Interviewer: Which residue stands out at this site?

Designer: A tryptophan in one of the target's loops, a broad aromatic surface among mostly helical neighbours. The target is a lysozyme inhibitor LprI-like N-terminal domain-containing protein from Candidatus Accumulibacter. Nothing here is measured: the structures and all effects on binding are model predictions.

Interviewer: The target sequence is MIGINGNALAPMVALIAICWLGIQENAWAANQDCTQAVSSAEMLTCANQRYEAADAELNRIYQQLASQLPQQRRGQLKAAQKAWIVFRDQNAAFVAGAAEGGTQYPILQVSELAEMTEQRTQQLQAHIQ

Our first working design, a three-helix minibinder of 63 residues, is ETEEERQVFEGLRALIQEAKESGLEAAAEQLWRGFFRELRRTADSAQALETMIQAYAEYRRSQ

The two are predicted to dock like this:
Amino acid sequence: MIGINGNALAPMVALIAICWLGIQENAWAANQDCTQAVSSAEMLTCANQRYEAADAELNRIYQQLASQLPQQRRGQLKAAQKAWIVFRDQNAAFVAGAAEGGTQYPILQVSELAEMTEQRTQQLQAHIQ
Amino acid sequence: ETEEERQVFEGLRALIQEAKESGLEAAAEQLWRGFFRELRRTADSAQALETMIQAYAEYRRSQ
């Protein structure tokens, strides 16, 4: 018997519709040559460009938040960030493992790094006065 | 990459270019980001592209 009657497709459409409302123009504008990417090498270059932009923005936001904190809270932030970096790397490798052995593996790994880094920036931004 | 993967990437490029030619630059960006999000979820590039084609068609109908 065929089990799920389209549930996977419906959630995917809803998630995509939500993303239409969340425009992130700065990172996209910085990578305009990526609209022409058609090879694995070009896709990986584009994923790396996104990740580099996300990493630069996270570092900026981290320094801004740290500058607002007393020493003990800065120590807590630093410890949390170190743990997050370990998690980021291990999670990206886990996600990319679905494509292990193919040319997609590094593309998936770096695109997950980029997305996690963008999300971390949002988490830290919530604490900035 | 395999020939099938390259054909999928060329299909994604065509979809993105259609959005840009229609003046829908934000949609073009979300197609690119969404494709990789779907690819990470399923590890199936053809399915990821099909999902983005369907999402774009739905978006166009709502415009």

Is the binder mutation M52L predicted to enhance binding?

Designer: No, predicted binding is about the same, so M52 stays. This methionine in the binder's third helix rests against target I16, while leucine finds no lasting partner. That contact seems dispensable.

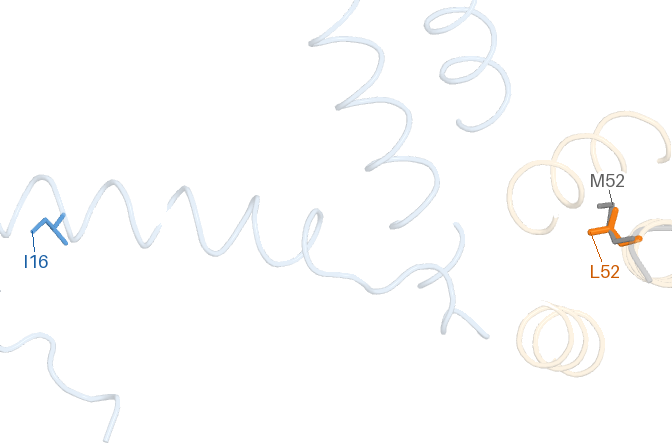
M52L near target I16, with the old side chain gray, the new one orange and target residues blue. Here and below, any dashes link polar atoms that lie close in one sampled model; only those that persist from model to model count as bonds in the text.

Interviewer: Is the binder improved by L12M, E38A and Y59S together?

Designer: It appears not; predicted binding worsens sharply, and the mutant cannot be placed reliably on the target. The original residues, one per helix, only graze target M43, M12 and W20, respectively. They may support the binder's own fold, but I cannot single out a mutation.

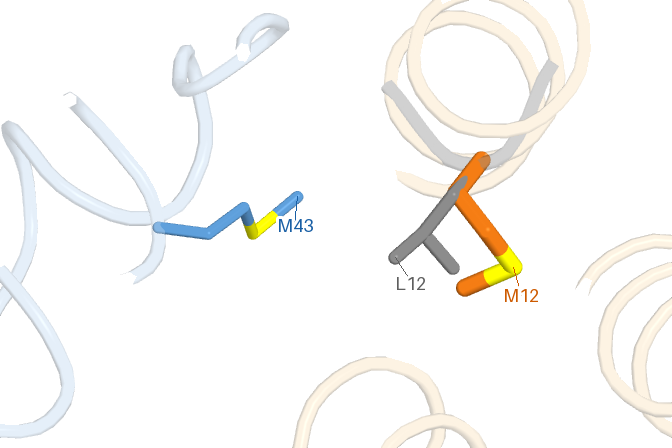
L12M beside target M43.

Interviewer: Tell me what I16S, A27V and L39W do to predicted affinity.

Designer: They raise it greatly, and this becomes the working design. In the second helix, L39 reached only target L108; tryptophan spans target Q104, I107 and L108. S16 still meets target T35, and V27 has no steady partner. As the binder shifts, its Q17 moves its hydrogen bonding from target T35 to Q36. A broad ring covering greasy side chains is an attractive explanation, though the three mutations share the credit.

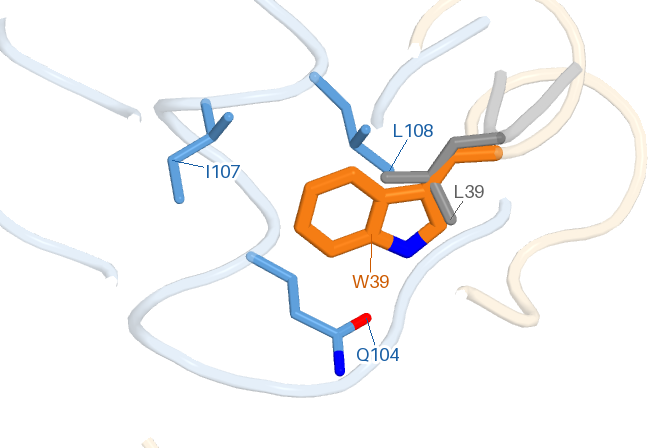
L39W with target Q104, I107 and L108.

Interviewer: Is the mutant with K20H, A26V and R33H an improvement or a regression?

Designer: A predicted regression, so it is dropped. Binder K20 loses its hydrogen bond to target T35, and V26 makes no lasting contact. H33 still lies against target R50, but gives up arginine's salt bridge to target E118 and hydrogen bond to the backbone of target N26. Histidine, shorter and mostly neutral, probably cannot replace these long, charged side chains.

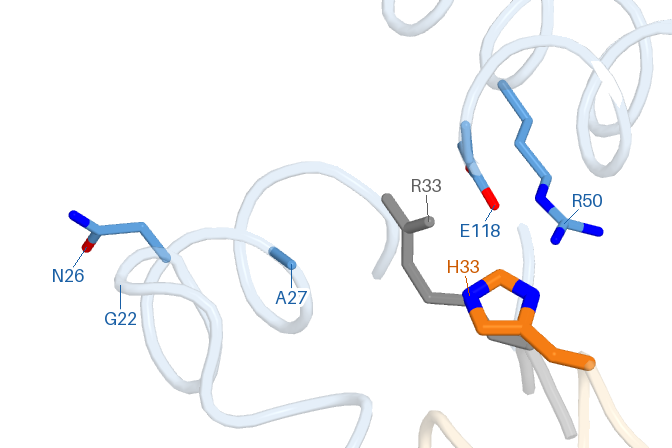
R33H with target G22, N26, A27, R50 and E118.

Interviewer: Does combining E10Q, K20R and W39Y enhance binding?

Designer: No, it reduces predicted binding substantially. Q10 still touches target V38, and R20 keeps the hydrogen bond to target T35. Tyrosine at 39 retains target Q104 and L108 but misses I107, and binder F9 and F36 also lose contacts as the complex shifts. The smaller ring is a plausible cause, though it is not isolated here.

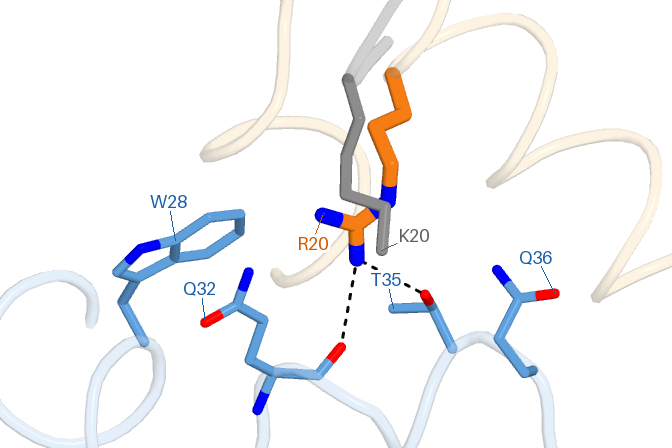
K20R with target W28, Q32, T35 and Q36.

Interviewer: Is the working design improved by F9M?

Designer: It appears not; predicted binding falls steeply. In the first helix, F9 sits against target V38, S39 and M43. Methionine misses S39, while binder F36 loses target S111 and binder W39 loses target I107. I infer that the rigid ring helps seat both helices in a way a flexible chain cannot.

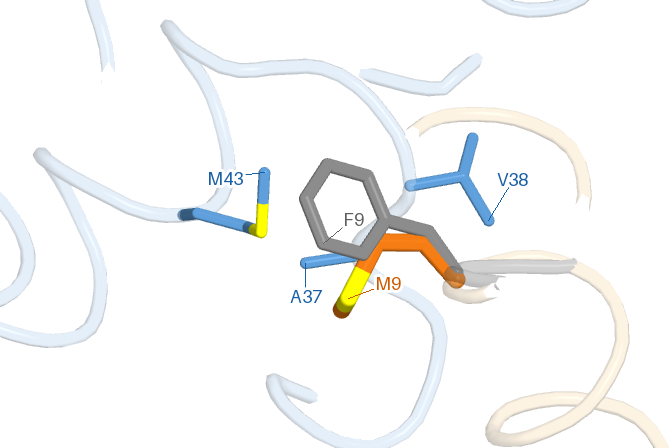
F9M with target A37, V38 and M43, the old binder overlaid on the new pose.

Interviewer: Tell me what R13K does to affinity.

Designer: It leaves predicted affinity essentially unchanged, so R13 stays. Both long, positive side chains lie along target Q36 and V38. With a shift in position, binder Q17 loses its hydrogen bond to target Q36 and binder E29 comes against target W28. Arginine's particular tip seems unnecessary here.

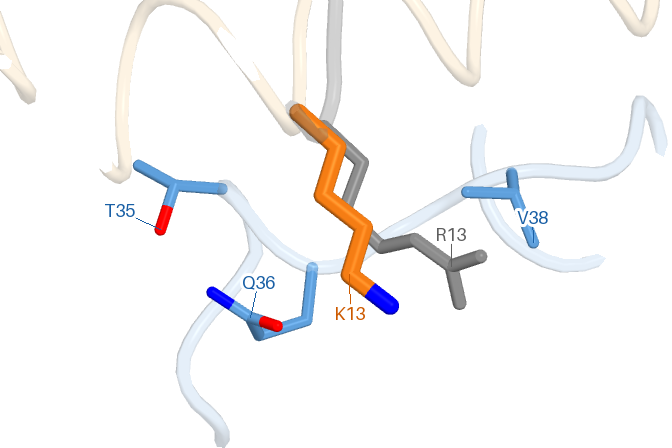
R13K with target T35, Q36 and V38.

Interviewer: Is R41Y an improvement or a regression?

Designer: A large predicted regression. Neither side chain at this second-helix position holds a steady contact with the target, so direct contacts do not explain it. Nearby, binder W39 loses target I107 and binder R40 loses its hydrogen bond to target S111, which suggests an indirect effect.

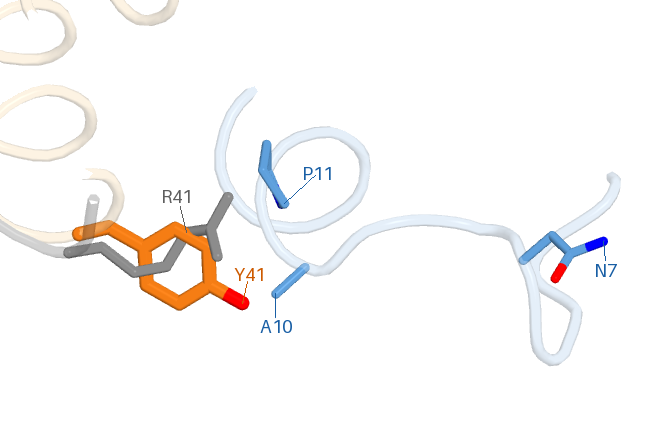
R41Y with target N7, A10 and P11.

Interviewer: Does F36L enhance binding?

Designer: Yes, it enhances predicted binding, and the mutant becomes the working design. In the middle of the second helix, phenylalanine contacted target M43, I107 and S111. Leucine keeps M43 and S111, and the binder resettles so that its F35 also reaches target M43. A smaller but still hydrophobic side chain may let the helix fit more comfortably.

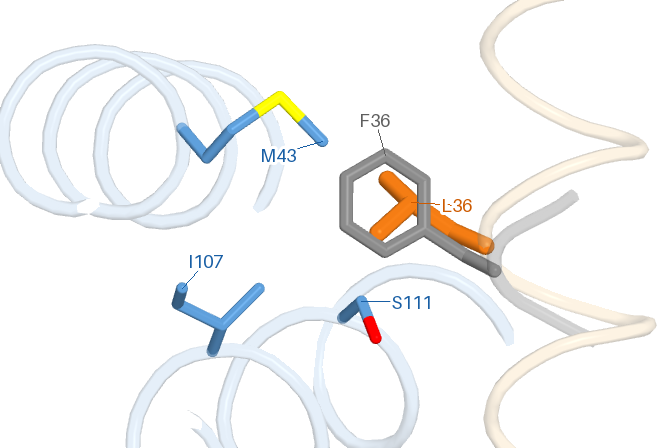
F36L with target M43, I107 and S111.

Interviewer: With L36 in place, is the binder improved by F9M?

Designer: It appears not; predicted binding again worsens greatly. Methionine misses target S39 as before. Binder F35, W39 and R40 also lose their packing against target M43, I107 and S111, respectively. The same result in two backgrounds strengthens the case that F9 supports the wider interface.

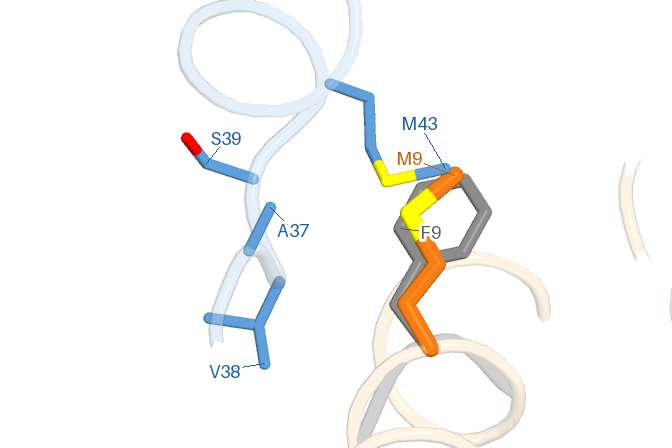
F9M with target A37, V38, S39 and M43, the old binder superposed on the new pose.

Interviewer: Tell me what R37N does to affinity.

Designer: It lowers predicted affinity sharply. Binder R37 forms a salt bridge with target E115, which the short, neutral asparagine only brushes. The binder moves, and its R40 loses its own bridge to that glutamate. This acidic stretch of target helix seems to need both reach and positive charge.

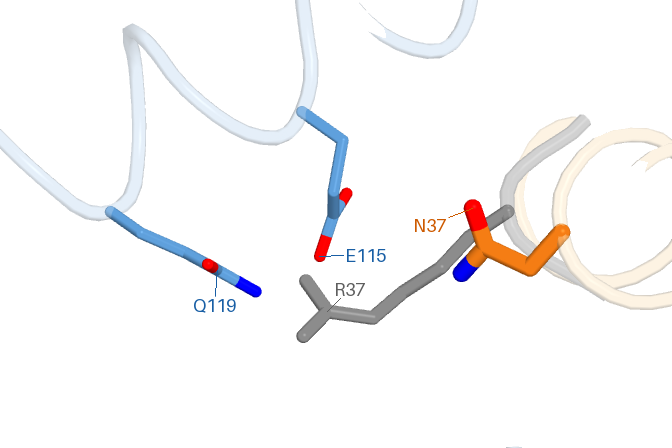
R37N with target E115 and Q119.

Interviewer: Are S16I, L36F and W39L together an improvement or a regression?

Designer: A severe predicted regression, with no trustworthy bound arrangement. All three restore starting residues, giving up W39's spread across target Q104, I107 and L108 along with the favorable leucine at 36. Isoleucine replaces the serine beside target T35. The result fits the earlier gains without separating their causes.

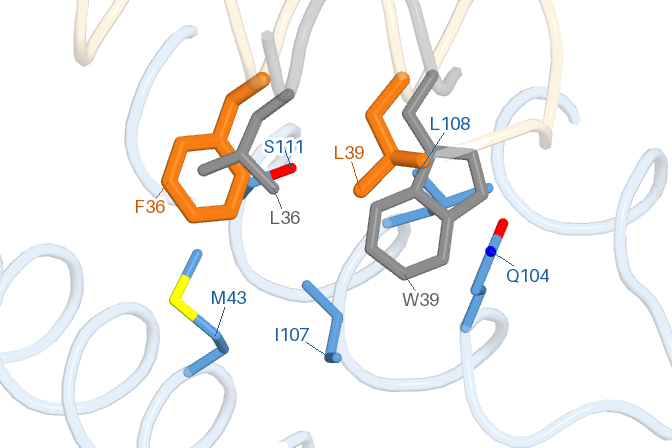
L36F and W39L with target M43, Q104, I107, L108 and S111.

Interviewer: Does M52Y enhance binding?

Designer: No, it reduces predicted binding. By now M52 has no persistent target partner, and tyrosine gains none. The binder shifts, and its distant E5 no longer rests against target Q104. Since leucine was tolerated earlier, the bulky ring may disturb how the helices sit, but the contacts leave that uncertain.

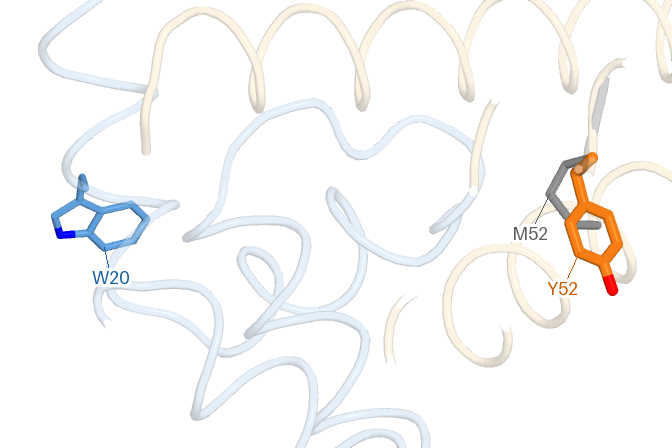
M52Y near target W20.

Interviewer: Is the binder improved by Q17H, L36T and A55V?

Designer: It appears not; predicted binding is much worse. H17 loses the hydrogen bond to target Q36, and the small, polar T36 only skims target M43, R50 and S111. Binder R40 also loses its hydrogen bond to target S111. V55 gains contact with target W20 and L21, apparently too little to compensate. Position 36 may have a lower size limit, though the mutations are confounded.

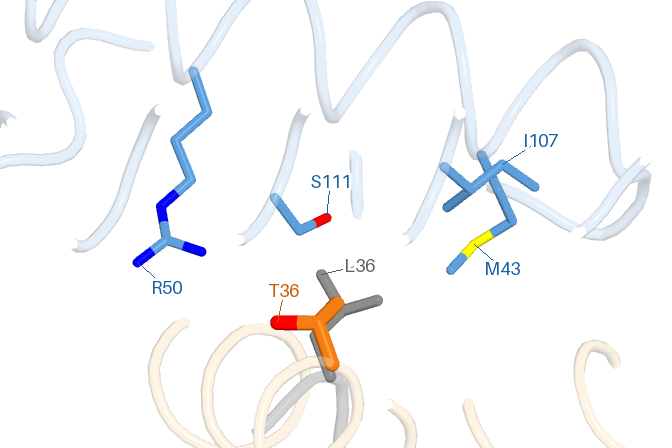
L36T with target M43, R50, I107 and S111.

Interviewer: Tell me what R40E, M52F and Y59F do to affinity.

Designer: They lower predicted affinity greatly. Binder R40 bridges to target E112 and E115, hydrogen-bonds to target S111, and lays its stem against target V95 and L108. Glutamate forfeits the bridges and puts negative charge beside target E112, despite a hydrogen bond to that residue's backbone. F52 picks up target L15, while F59 loses target L21. Charge reversal is the likeliest cause, though not the only candidate.

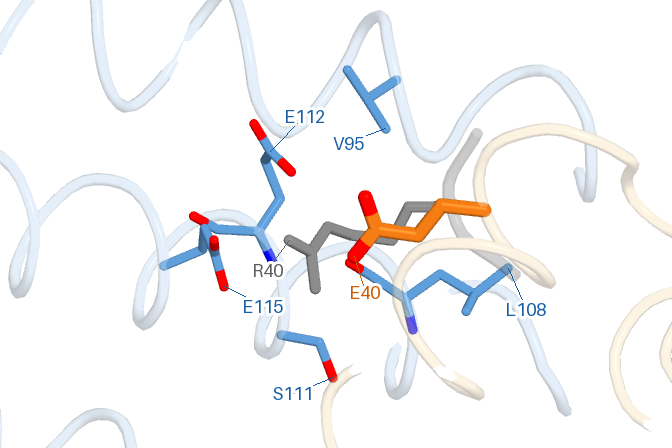
R40E with target V95, L108, S111, E112 and E115.

Interviewer: Is the mutant with A26E, Q30E and W39L an improvement or a regression?

Designer: A large predicted regression, with no dependable placement on the target. Binder A26 only grazed target E25, and Q30 had no steady partner, whereas W39 covered target Q104, I107 and L108. Losing tryptophan is again suspect, but the added negative charge, some of it near target E25, could also contribute.

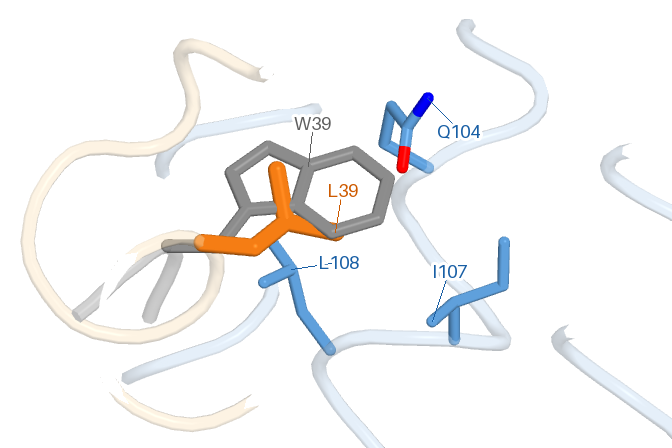
W39L with target Q104, I107 and L108.

Interviewer: Does E10K enhance binding?

Designer: No, predicted binding is practically unaltered, and E10 stays. Either side chain rests against target V38 from the first helix. The contact probably uses the hydrocarbon stem they share, which would explain why reversing the charge matters so little here.

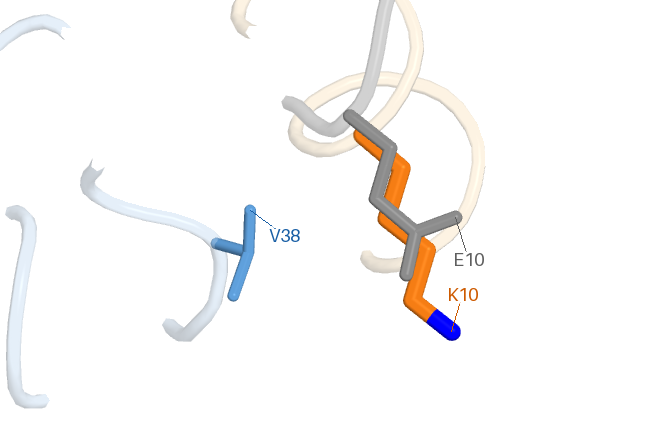
E10K beside target V38.

Interviewer: Is the binder improved by E29M, W32I and Q54V?

Designer: It appears not; predicted binding deteriorates badly, and the bound position becomes uncertain. Binder E29 hydrogen-bonded to target W28, that loop tryptophan. Binder W32 nestled among target W28, C34, T35, M43 and C46 and hydrogen-bonded to the backbone of C34. Isoleucine has neither its breadth nor its ring NH. Binder Q54 only brushed target V13, so I suspect the other two mutations more.

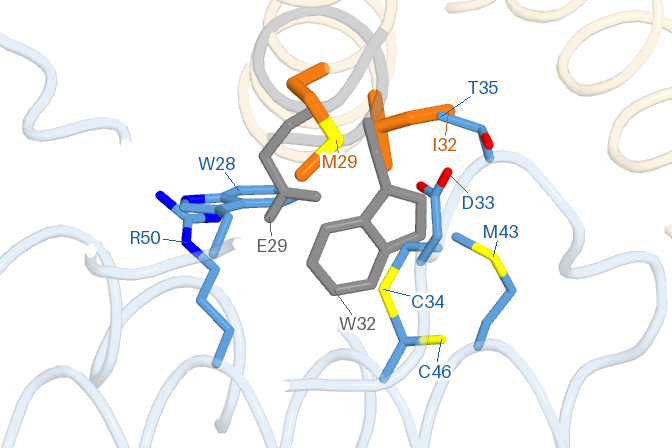
W32I and E29M with target W28, D33, C34, T35, M43, C46 and R50.

Interviewer: Tell me what R6E, R13L and A55P do to affinity.

Designer: They lower predicted affinity considerably. E6 contacts target S39, and L13 keeps target Q36 and V38, but the binder shifts and its E1 loses its hold on target S39 and the backbone of S40. P55 loses alanine's faint contact with target V13 and A17. Proline may also distort the third helix, although no mutation is tested alone.

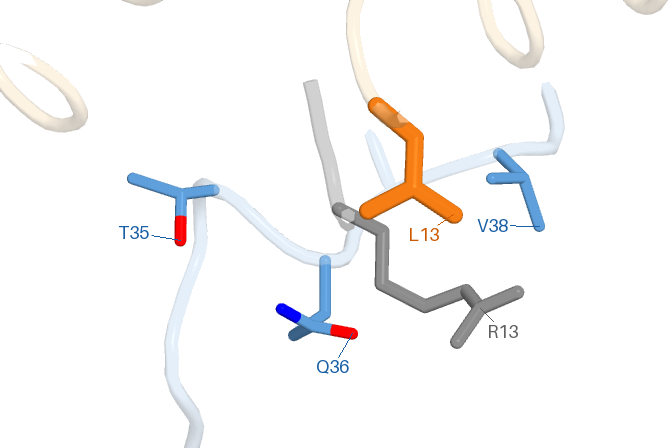
R13L with target T35, Q36 and V38.

Interviewer: Which design comes out best overall?

Designer: The one carrying I16S, A27V, L39W and F36L, predicted to bind far better than the start, with a confidently modelled interface. Its sequence is ETEEERQVFEGLRALSQEAKESGLEAVAEQLWRGFLREWRRTADSAQALETMIQAYAEYRRSQ

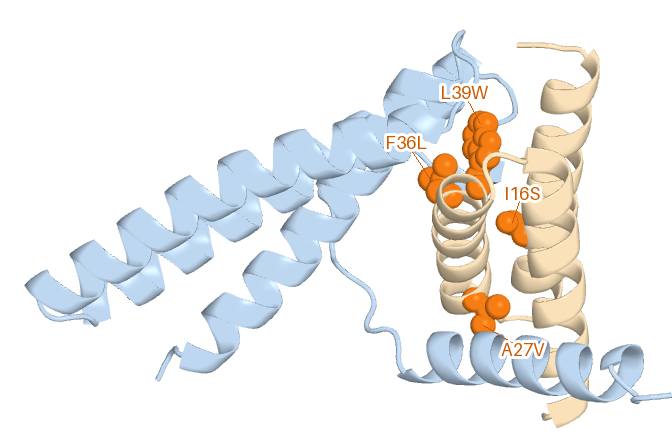
The final complex, with the target pale blue, the binder pale orange and side chains that differ from the start shown as orange spheres.

Interviewer: What does this target want from a binder?

Designer: The predictions favor a hydrophobic core supplied by the first two helices. Binder position 9 prefers phenylalanine to methionine against target V38, S39 and M43, and position 36 prefers leucine to phenylalanine against target M43 and S111. They also favor tryptophans at 32, beside target W28 and C46, and at 39, across target Q104, I107 and L108, though that evidence comes from combined mutations.

Beside this core, they favor long, positive side chains at binder 37 and 40, facing target E112 and E115, and probably at 33, facing target E118. Binder 10 and 13 tolerate lysine. Avoid shrinking the core aromatics, removing positive charge opposite the acidic helix, or placing tyrosine at 41 or 52, where predicted binding suffers even without a steady target contact.